# Design review: a minibinder against phage tail protein E

The target was phage tail protein E from Pseudoroseomonas cervicalis.

Target sequence: MTEHMDDTLTITLPQPVAANGAEYSELTLREPTIGDMIEMMKAKTDLEQTQKLISLCSGLPIPAVSKLPIRVVTQAADFFARFIPPSPPTGAK

Starting binder sequence: MFKNLKNLSPKERRKEILFQRALREYAKSPRKFERLVKAVYEAEEKNPNFTLEELDKLAKKIGVEISTLAFLAFLERMREEEERARQ

Predicted structure:
């Protein structure tokens, strides 16, 4: 069975997040490119990589990403997992 | 028996890896990990918009080191298990 998957995700933020003189009321994520994945992998931890990928795919600066509700970060991580091949069970990063 | 792991979608497999990492972190400092879980539950009850940076600050205050995404996967699993147990 092949499942049709959206290649974008839009999340309306319950409250705007602000950083660098801008305010964001939505998080819109596009499918990551190979270049995004390369930049993400330069970060050393899972969280930093996820923050970087969110920033690259949405345009939000890292400080704004840090202000996202944890439930929103979980949704973003779930979205990206649809496009990333599975890791071994021991989890290398 | 073990062959069902190949049937997991990439999302499901990633969540399982994250959950297993959280179990290893729990084993290192069980009391502090449980304290953080309770503190996050309480914080989200008061403010559903509890943020990523607030989680990091809370973990530092308690003095437990966590992989944040593994911790979030652990919280989701625990909530799902609690909901199923009530039914």
């Amino acid at each position: 069975m092949t499942e049709h998957m959206d290649d974008t995700l839009t999340i309306t933020l319950p409250q705007p997040v602000a950083a660098n003189g801008a305010e964001y009321s939505e998080l819109t994520l596009r499918e990551p490119t190979i270049g995004d994945m390369i930049e993400m992998m330069k970060a050393k931890t899972d969280l930093e990589q996820t923050q970087k990928l969110i920033s690259l795919c949405s345009g939000l600066p890292i400080p704004a990403v840090s202000k996202l509700p944890i439930r929103v970060v979980t949704q973003a991580a779930d979205f990206f997992a649809r496009f990333i091949p599975p890791s071994p069970p021991t989890g290398a990063k | 028996m073990f062959k069902n792991l190949k049937n997991l979608s990439p999302k499901e497999r990633r969540k399982e890896i994250l959950f297993q990492r959280a179990l290893r972190e729990y084993a290192k400092s069980p009391r502090k990990f449980e304290r953080l879980v309770k503190a996050v539950y309480e914080a989200e009850e008061k403010n559903p918009n509890f943020t990523l940076e607030e989680l990091d600050k809370l973990a530092k205050k308690i003095g437990v080191e966590i992989s944040t995404l593994a911790f979030l996967a652990f919280l989701e699993r625990m909530r799902e298990e609690e909901e199923r147990a009530r039914q």

All structures and binding effects described here were predicted by computation, and none was measured.

## 1. V40M/T51N

V40M/T51N made predicted binding far weaker than that of the starting design. Binder Val40, in helix 2, had grazed target Ile70, while the binder's loop residue Thr51 had rested against target Lys67 and Leu68. The variant could not be placed reliably, leaving its contacts unknown, and the starting design was kept.

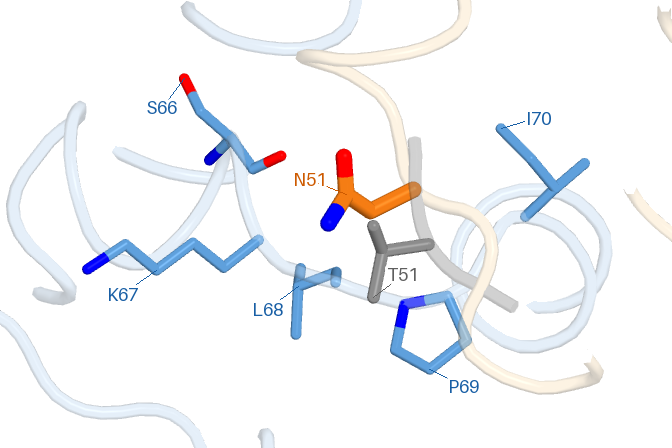
T51N beside target Ser66 through Ile70, with the old side chain in gray, the new one in orange and target residues in blue. In every panel, a dashed line is a polar contact in that particular model; some don't hold up in repeat predictions, and the text doesn't count them.

## 2. K15F/T68E

Predicted binding was also far weaker with K15F/T68E. Binder Lys15, in helix 1, had formed a salt bridge with target Asp78, and binder Thr68, in helix 4, had brushed target Leu47. No dependable complex emerged. Phenylalanine cannot form that bridge, and glutamate may be unwelcome beside a leucine, so either mutation could have hurt.

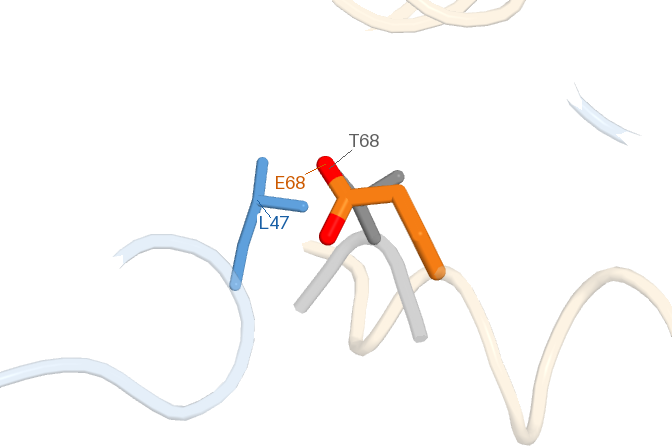
T68E near target Leu47, with the variant laid onto the earlier design's pose.

## 3. L69V/L72Y

L69V/L72Y sharply weakened predicted binding. In the binder's helix 4, Leu69 had lightly touched target Asp46 and Thr50, and Leu72 had leaned on target Ile70. A bulkier, more polar tyrosine might fit poorly against that isoleucine, but the new arrangement was too uncertain to tell.

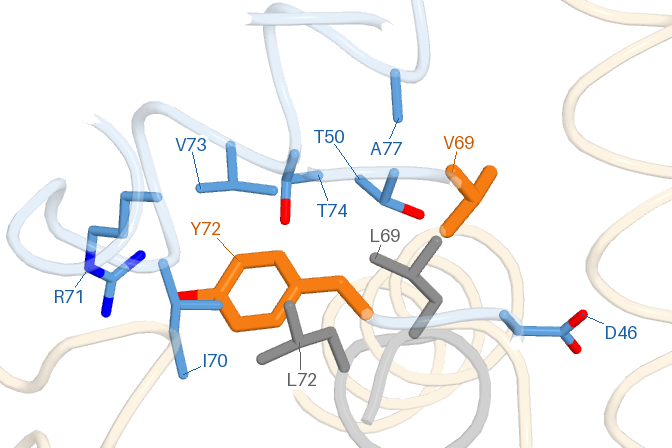
L69V/L72Y with target residues including Asp46, Thr50, Ile70 and Val73.

## 4. F50W/L69Y

The F50W/L69Y variant was predicted to bind far more weakly. Binder Phe50, in a loop, had both packed against target Ile70 and hydrogen-bonded to it backbone to backbone, whereas binder Leu69 had only skimmed the target. Both replacements added bulk, making crowding a possibility, though no trustworthy structure was available to check it.

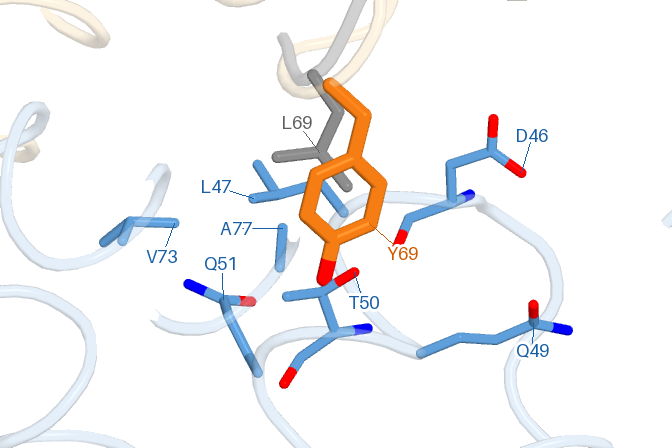
L69Y near target Asp46, Gln49 and Thr50, with the variant overlaid on the earlier pose.

## 5. V40N/L52A

With V40N/L52A, predicted binding became much weaker. Binder Leu52, in helix 3, had nestled against target Leu47, Gln51 and Val73, with a main-chain hydrogen bond to target Leu68. Alanine probably left that space underfilled, while asparagine put a polar group where binder Val40 had approached target Ile70. The variant had no well-defined binding position.

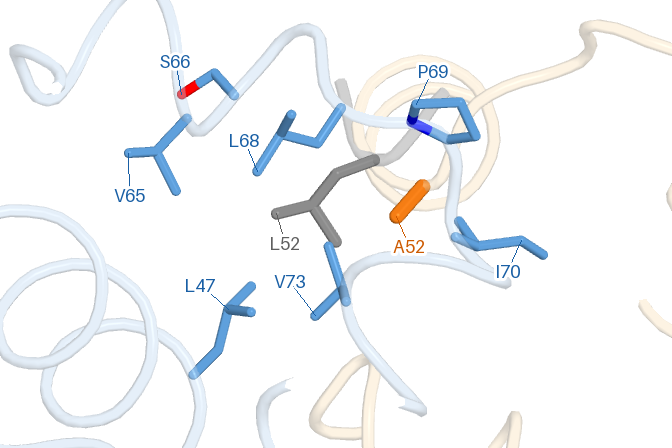
L52A among target Leu47, Leu68 and Val73, with the variant superimposed on the earlier pose.

## 6. K15E/L55I

K15E/L55I gave far weaker predicted binding. It reversed the charge that had paired with target Asp78 and reshaped binder Leu55, a helix 3 contact for target Ile70. Repulsion and disturbed packing were both plausible causes, but the resulting complex was too uncertain to show either.

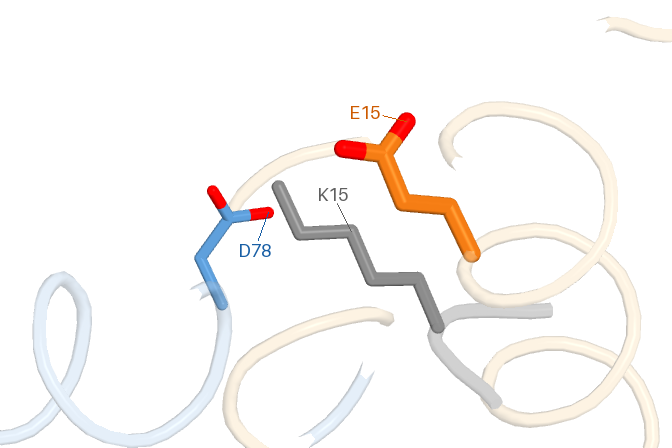
K15E beside target Asp78.

## 7. R13L/N49G

R13L/N49G left predicted binding about the same. Binder Arg13, in helix 1, had made no steady contact, and leucine there just reached target Pro86 and Pro89. In the binder's loop, glycine traded the packing of Asn49 against target Pro14 for faint contact with target Gln15 and Pro69. The pair appeared tolerated but was not carried forward.

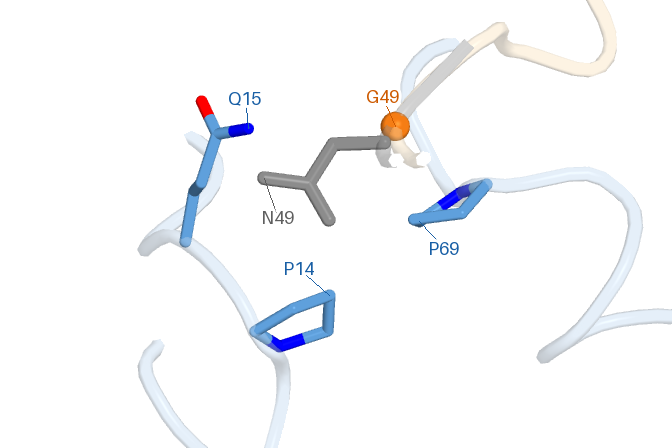
N49G with target Pro14, Gln15 and Pro69.

## 8. E44G/N49L

Much weaker predicted binding followed E44G/N49L. Binder Glu44, in helix 2, had lain against target Ile70 and formed a salt bridge with target Arg71. Glycine removed that side chain and may have loosened the helix. Without a reliable placement, the effect of leucine on the contact with target Pro14 remained unknown.

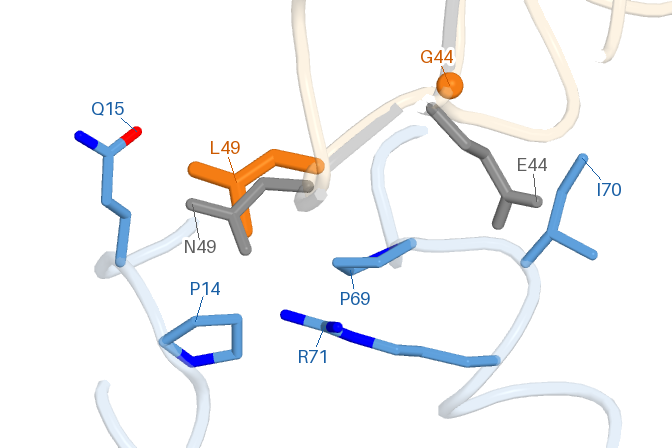
E44G/N49L with target Pro14, Gln15, Pro69, Ile70 and Arg71.

## 9. T51S/E76R

Predicted binding was essentially unchanged by T51S/E76R. Binder Ser51 kept the contact with target Lys67 but not Leu68. In helix 4, binder Glu76 had sat near the like-charged target Asp78; arginine formed a salt bridge with it and also met target Thr74.

Elsewhere, target Arg71 lost both its salt bridge to binder Glu44 and its unfavorable proximity to binder Arg79. Gains and losses may have cancelled, and the starting design stayed in place.

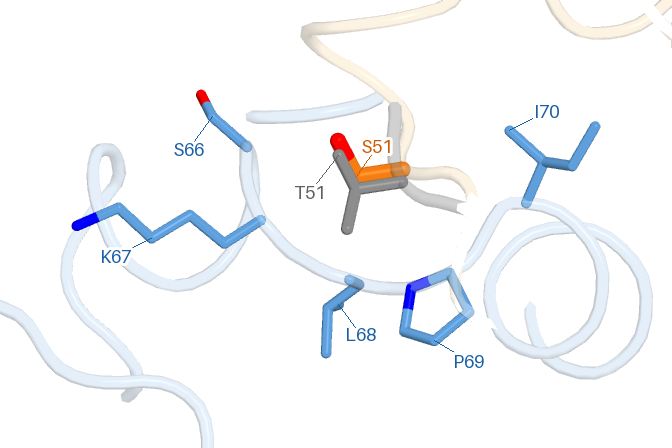
T51S beside target Ser66 through Ile70.

## 10. K11L/L69Q

K11L/L69Q greatly weakened predicted binding. Binder Lys11, in helix 1, had rested on target Asp78, whereas leucine only grazed target Ala81. Binder Gln69 gained a backbone hydrogen bond to target Asp46. Losing the Asp78 contact may have outweighed that gain, although the mutations were not tested separately.

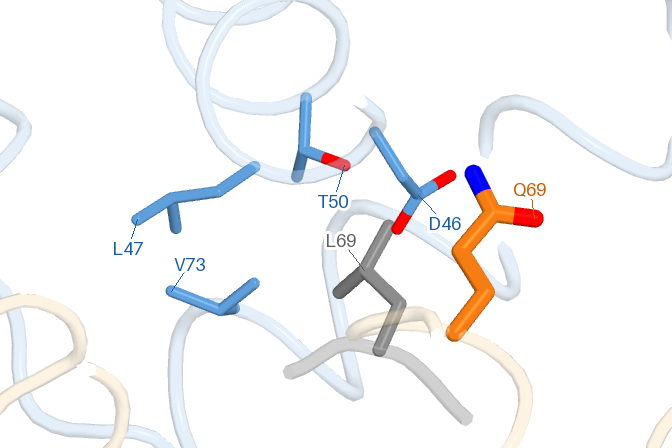
L69Q with target Asp46, Leu47, Thr50 and Val73.

## 11. K11Y/I17L

K11Y/I17L made predicted binding stronger, and this variant became the best design so far. Binder Tyr11 hydrogen-bonded to target Asp78 and packed against both Asp78 and Ala81. Further along helix 1, binder Leu17 met target Pro86, where isoleucine had met Pro88. Binder Ser67 also gained packing and a hydrogen bond with target Asp46.

Tyrosine plausibly suited this spot because it combines a broad ring with a hydroxyl that can bond to a carboxylate, which the leucine tried earlier could not do. The credit nevertheless belonged to the pair.

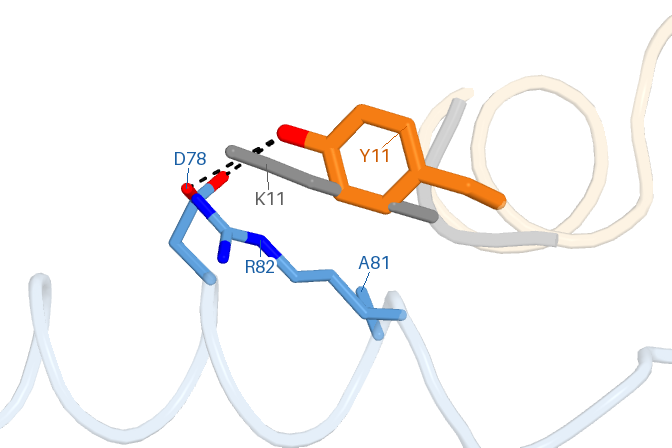
K11Y with target Asp78, Ala81 and Arg82, with the old binder laid onto the new pose.

## 12. R14M/L69E

Added to that design, R14M/L69E produced far weaker predicted binding. Binder Arg14, in helix 1, had contacted target Ala81, and binder Leu69 by then lay against target Ala77. The variant found no convincing position and was dropped. Glutamate may have been repelled by target Asp46, though losing the arginine could also have mattered.

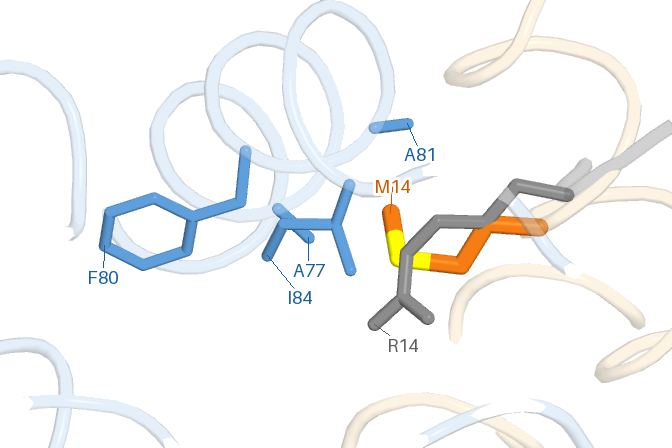
R14M near target Ala77, Phe80, Ala81 and Ile84, with the variant overlaid on the earlier pose.

## 13. T51S/L69R

Predicted binding grew stronger with T51S/L69R, which joined K11Y/I17L in the best design so far. Binder Ser51 again kept only the packing against target Lys67. Where leucine had touched target Ala77, binder Arg69 formed a salt bridge and a backbone hydrogen bond with target Asp46, hydrogen-bonded to target Gln49 and Thr50, and lay along Asp46 and Thr50. New hydrogen bonds also linked binder Asn49 to target Gln15 and the backbone at binder Thr68 to target Asp46.

Arginine's reach, positive charge and hydrogen-bond donors seemed well matched to this acidic, polar patch. That made it the likelier contributor, although neither mutation was tried alone.

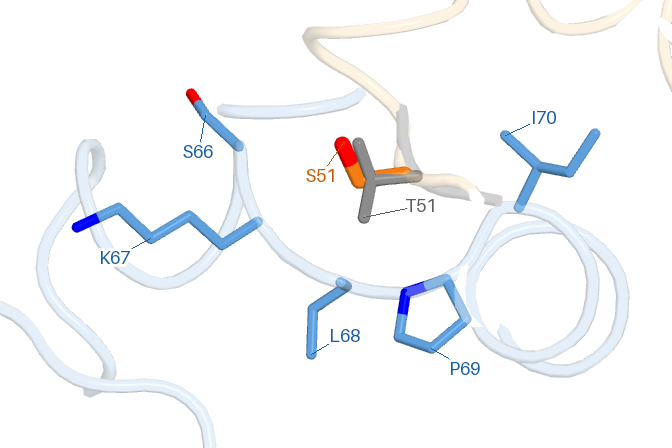
T51S alongside target Ser66, Lys67, Leu68, Pro69 and Ile70.

## 14. K38R/R69K

K38R/R69K was predicted to bind more weakly than the best design so far. Binder position 38, in helix 2, had no steady target contact before or after. Binder Lys69 preserved the interactions with target Asp46 but lost those with Gln49 and Thr50, suggesting that positive charge alone could not replace arginine. Binder Leu52 also lost a contact with target Ser66, while binder Asn49 gained one with target Pro69.

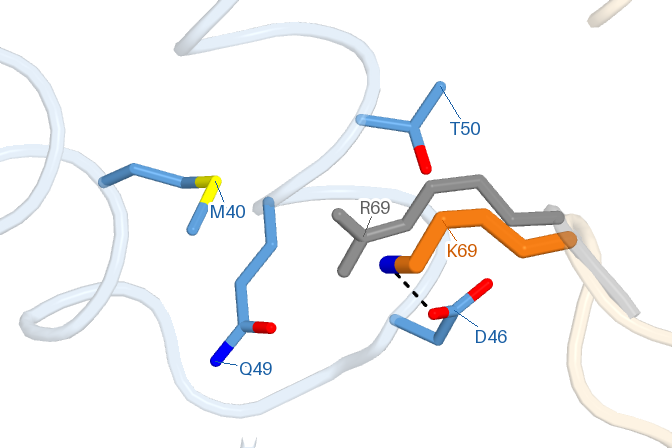
R69K with target Met40, Asp46, Gln49 and Thr50.

## 15. R14Y/R79H

For R14Y/R79H, predicted binding was far weaker. Binder Tyr14 still rested on target Ala81, and binder His79, in helix 4, made no steady contact, removing a like-charge pairing with target Arg71. Binder Leu52 again lost touch with target Ser66. These modest changes did not explain so large a drop.

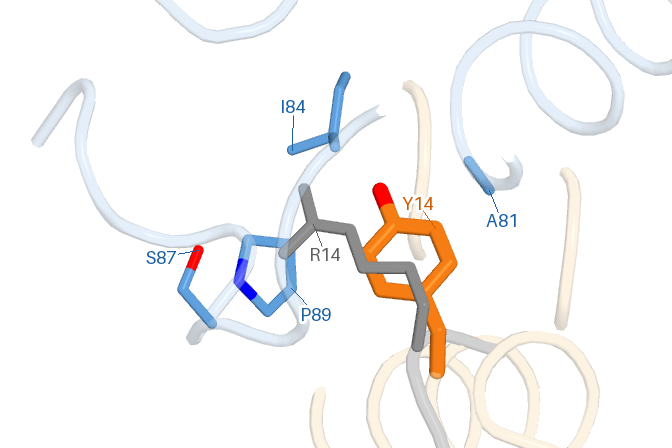
R14Y with target Ala81, Ile84, Ser87 and Pro89.

## 16. N4K/R69M

N4K/R69M weakened predicted binding. Neither residue at the binder's loop position 4 steadily contacted the target. Binder Met69 packed against target Asp46, Thr50 and Val73 but lacked arginine's salt bridge and hydrogen bonds. A long nonpolar chain apparently could not make up for those polar interactions.

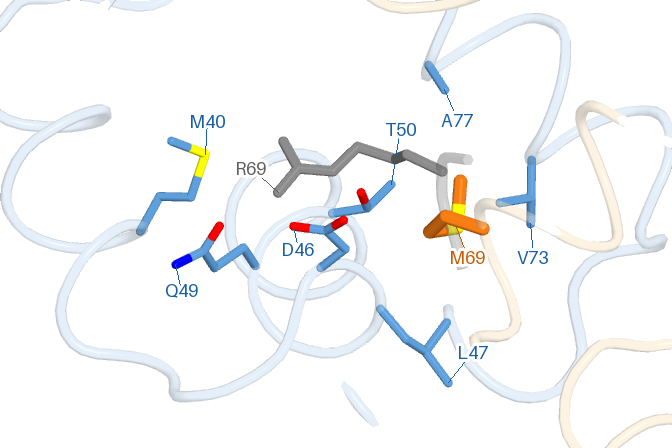
R69M with target residues including Asp46, Gln49, Thr50 and Val73.

## 17. L52F/E76A

L52F/E76A led to much weaker predicted binding. Binder Leu52 had fitted among target Leu47, Gln51, Ser66 and Val73, where phenylalanine may have been too large. Alanine removed the charge of binder Glu76 near target Asp78, but its effect could not be separated, and the variant had no reliable bound arrangement.

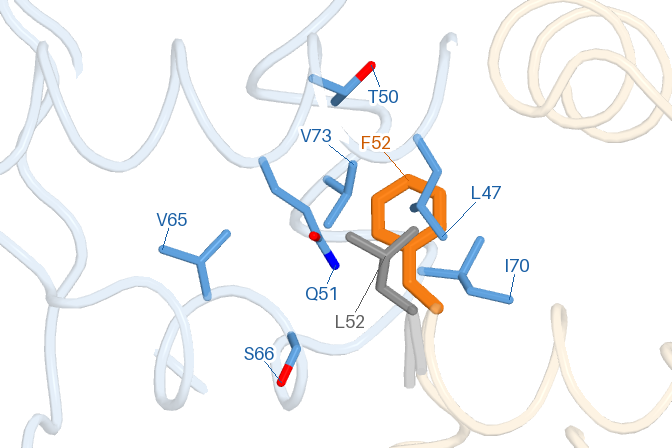
L52F among target residues including Leu47, Gln51, Ser66 and Val73.

## The resulting design and what the target favors

The best design overall was variant 13, carrying K11Y/I17L/T51S/L69R. Its predicted binding was far stronger than the starting design's, and its interface was modelled with confidence.

Final sequence: MFKNLKNLSPYERRKELLFQRALREYAKSPRKFERLVKAVYEAEEKNPNFSLEELDKLAKKIGVEISTRAFLAFLERMREEEERARQ

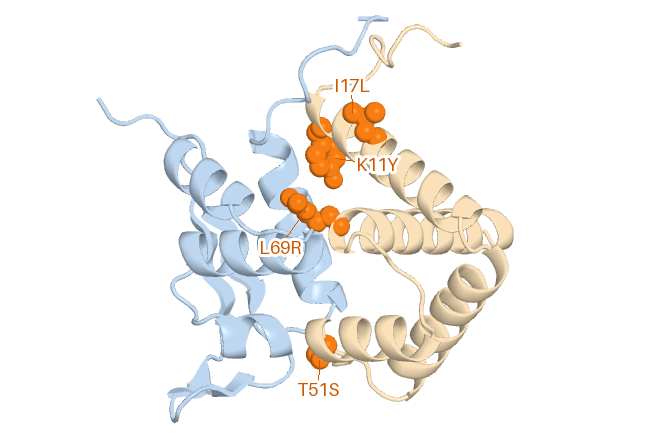
The whole final complex, with the target in pale blue, the binder in pale orange and side chains that differ from the start as orange spheres.

Because mutations always came in pairs, preferences at single positions remained inferences. The predictions favored keeping a hydrophobic center: binder Phe50, Leu55 and Leu72 around target Ile70, and binder Leu52 against target Leu47 and Val73. Main-chain hydrogen bonds from binder Phe50, Leu52 and Glu53 tied this region to target Ile70, Leu68 and Ser66, respectively.

Around that center, they favored arginine at binder position 69 for target Asp46, Gln49 and Thr50, and tyrosine at 11 and lysine at 15 for target Asp78. They also favored retaining binder Glu44 opposite target Arg71 and binder Arg14 against target Ala81. Binder positions 13, 49, 51 and 76 tolerated some change.

The predictions went against variants that shrank or enlarged binder Leu52, put larger aromatics at 50 or 72, replaced Val40 or Arg14, or placed glutamate at 15, 68 or 69 near the target's aspartates.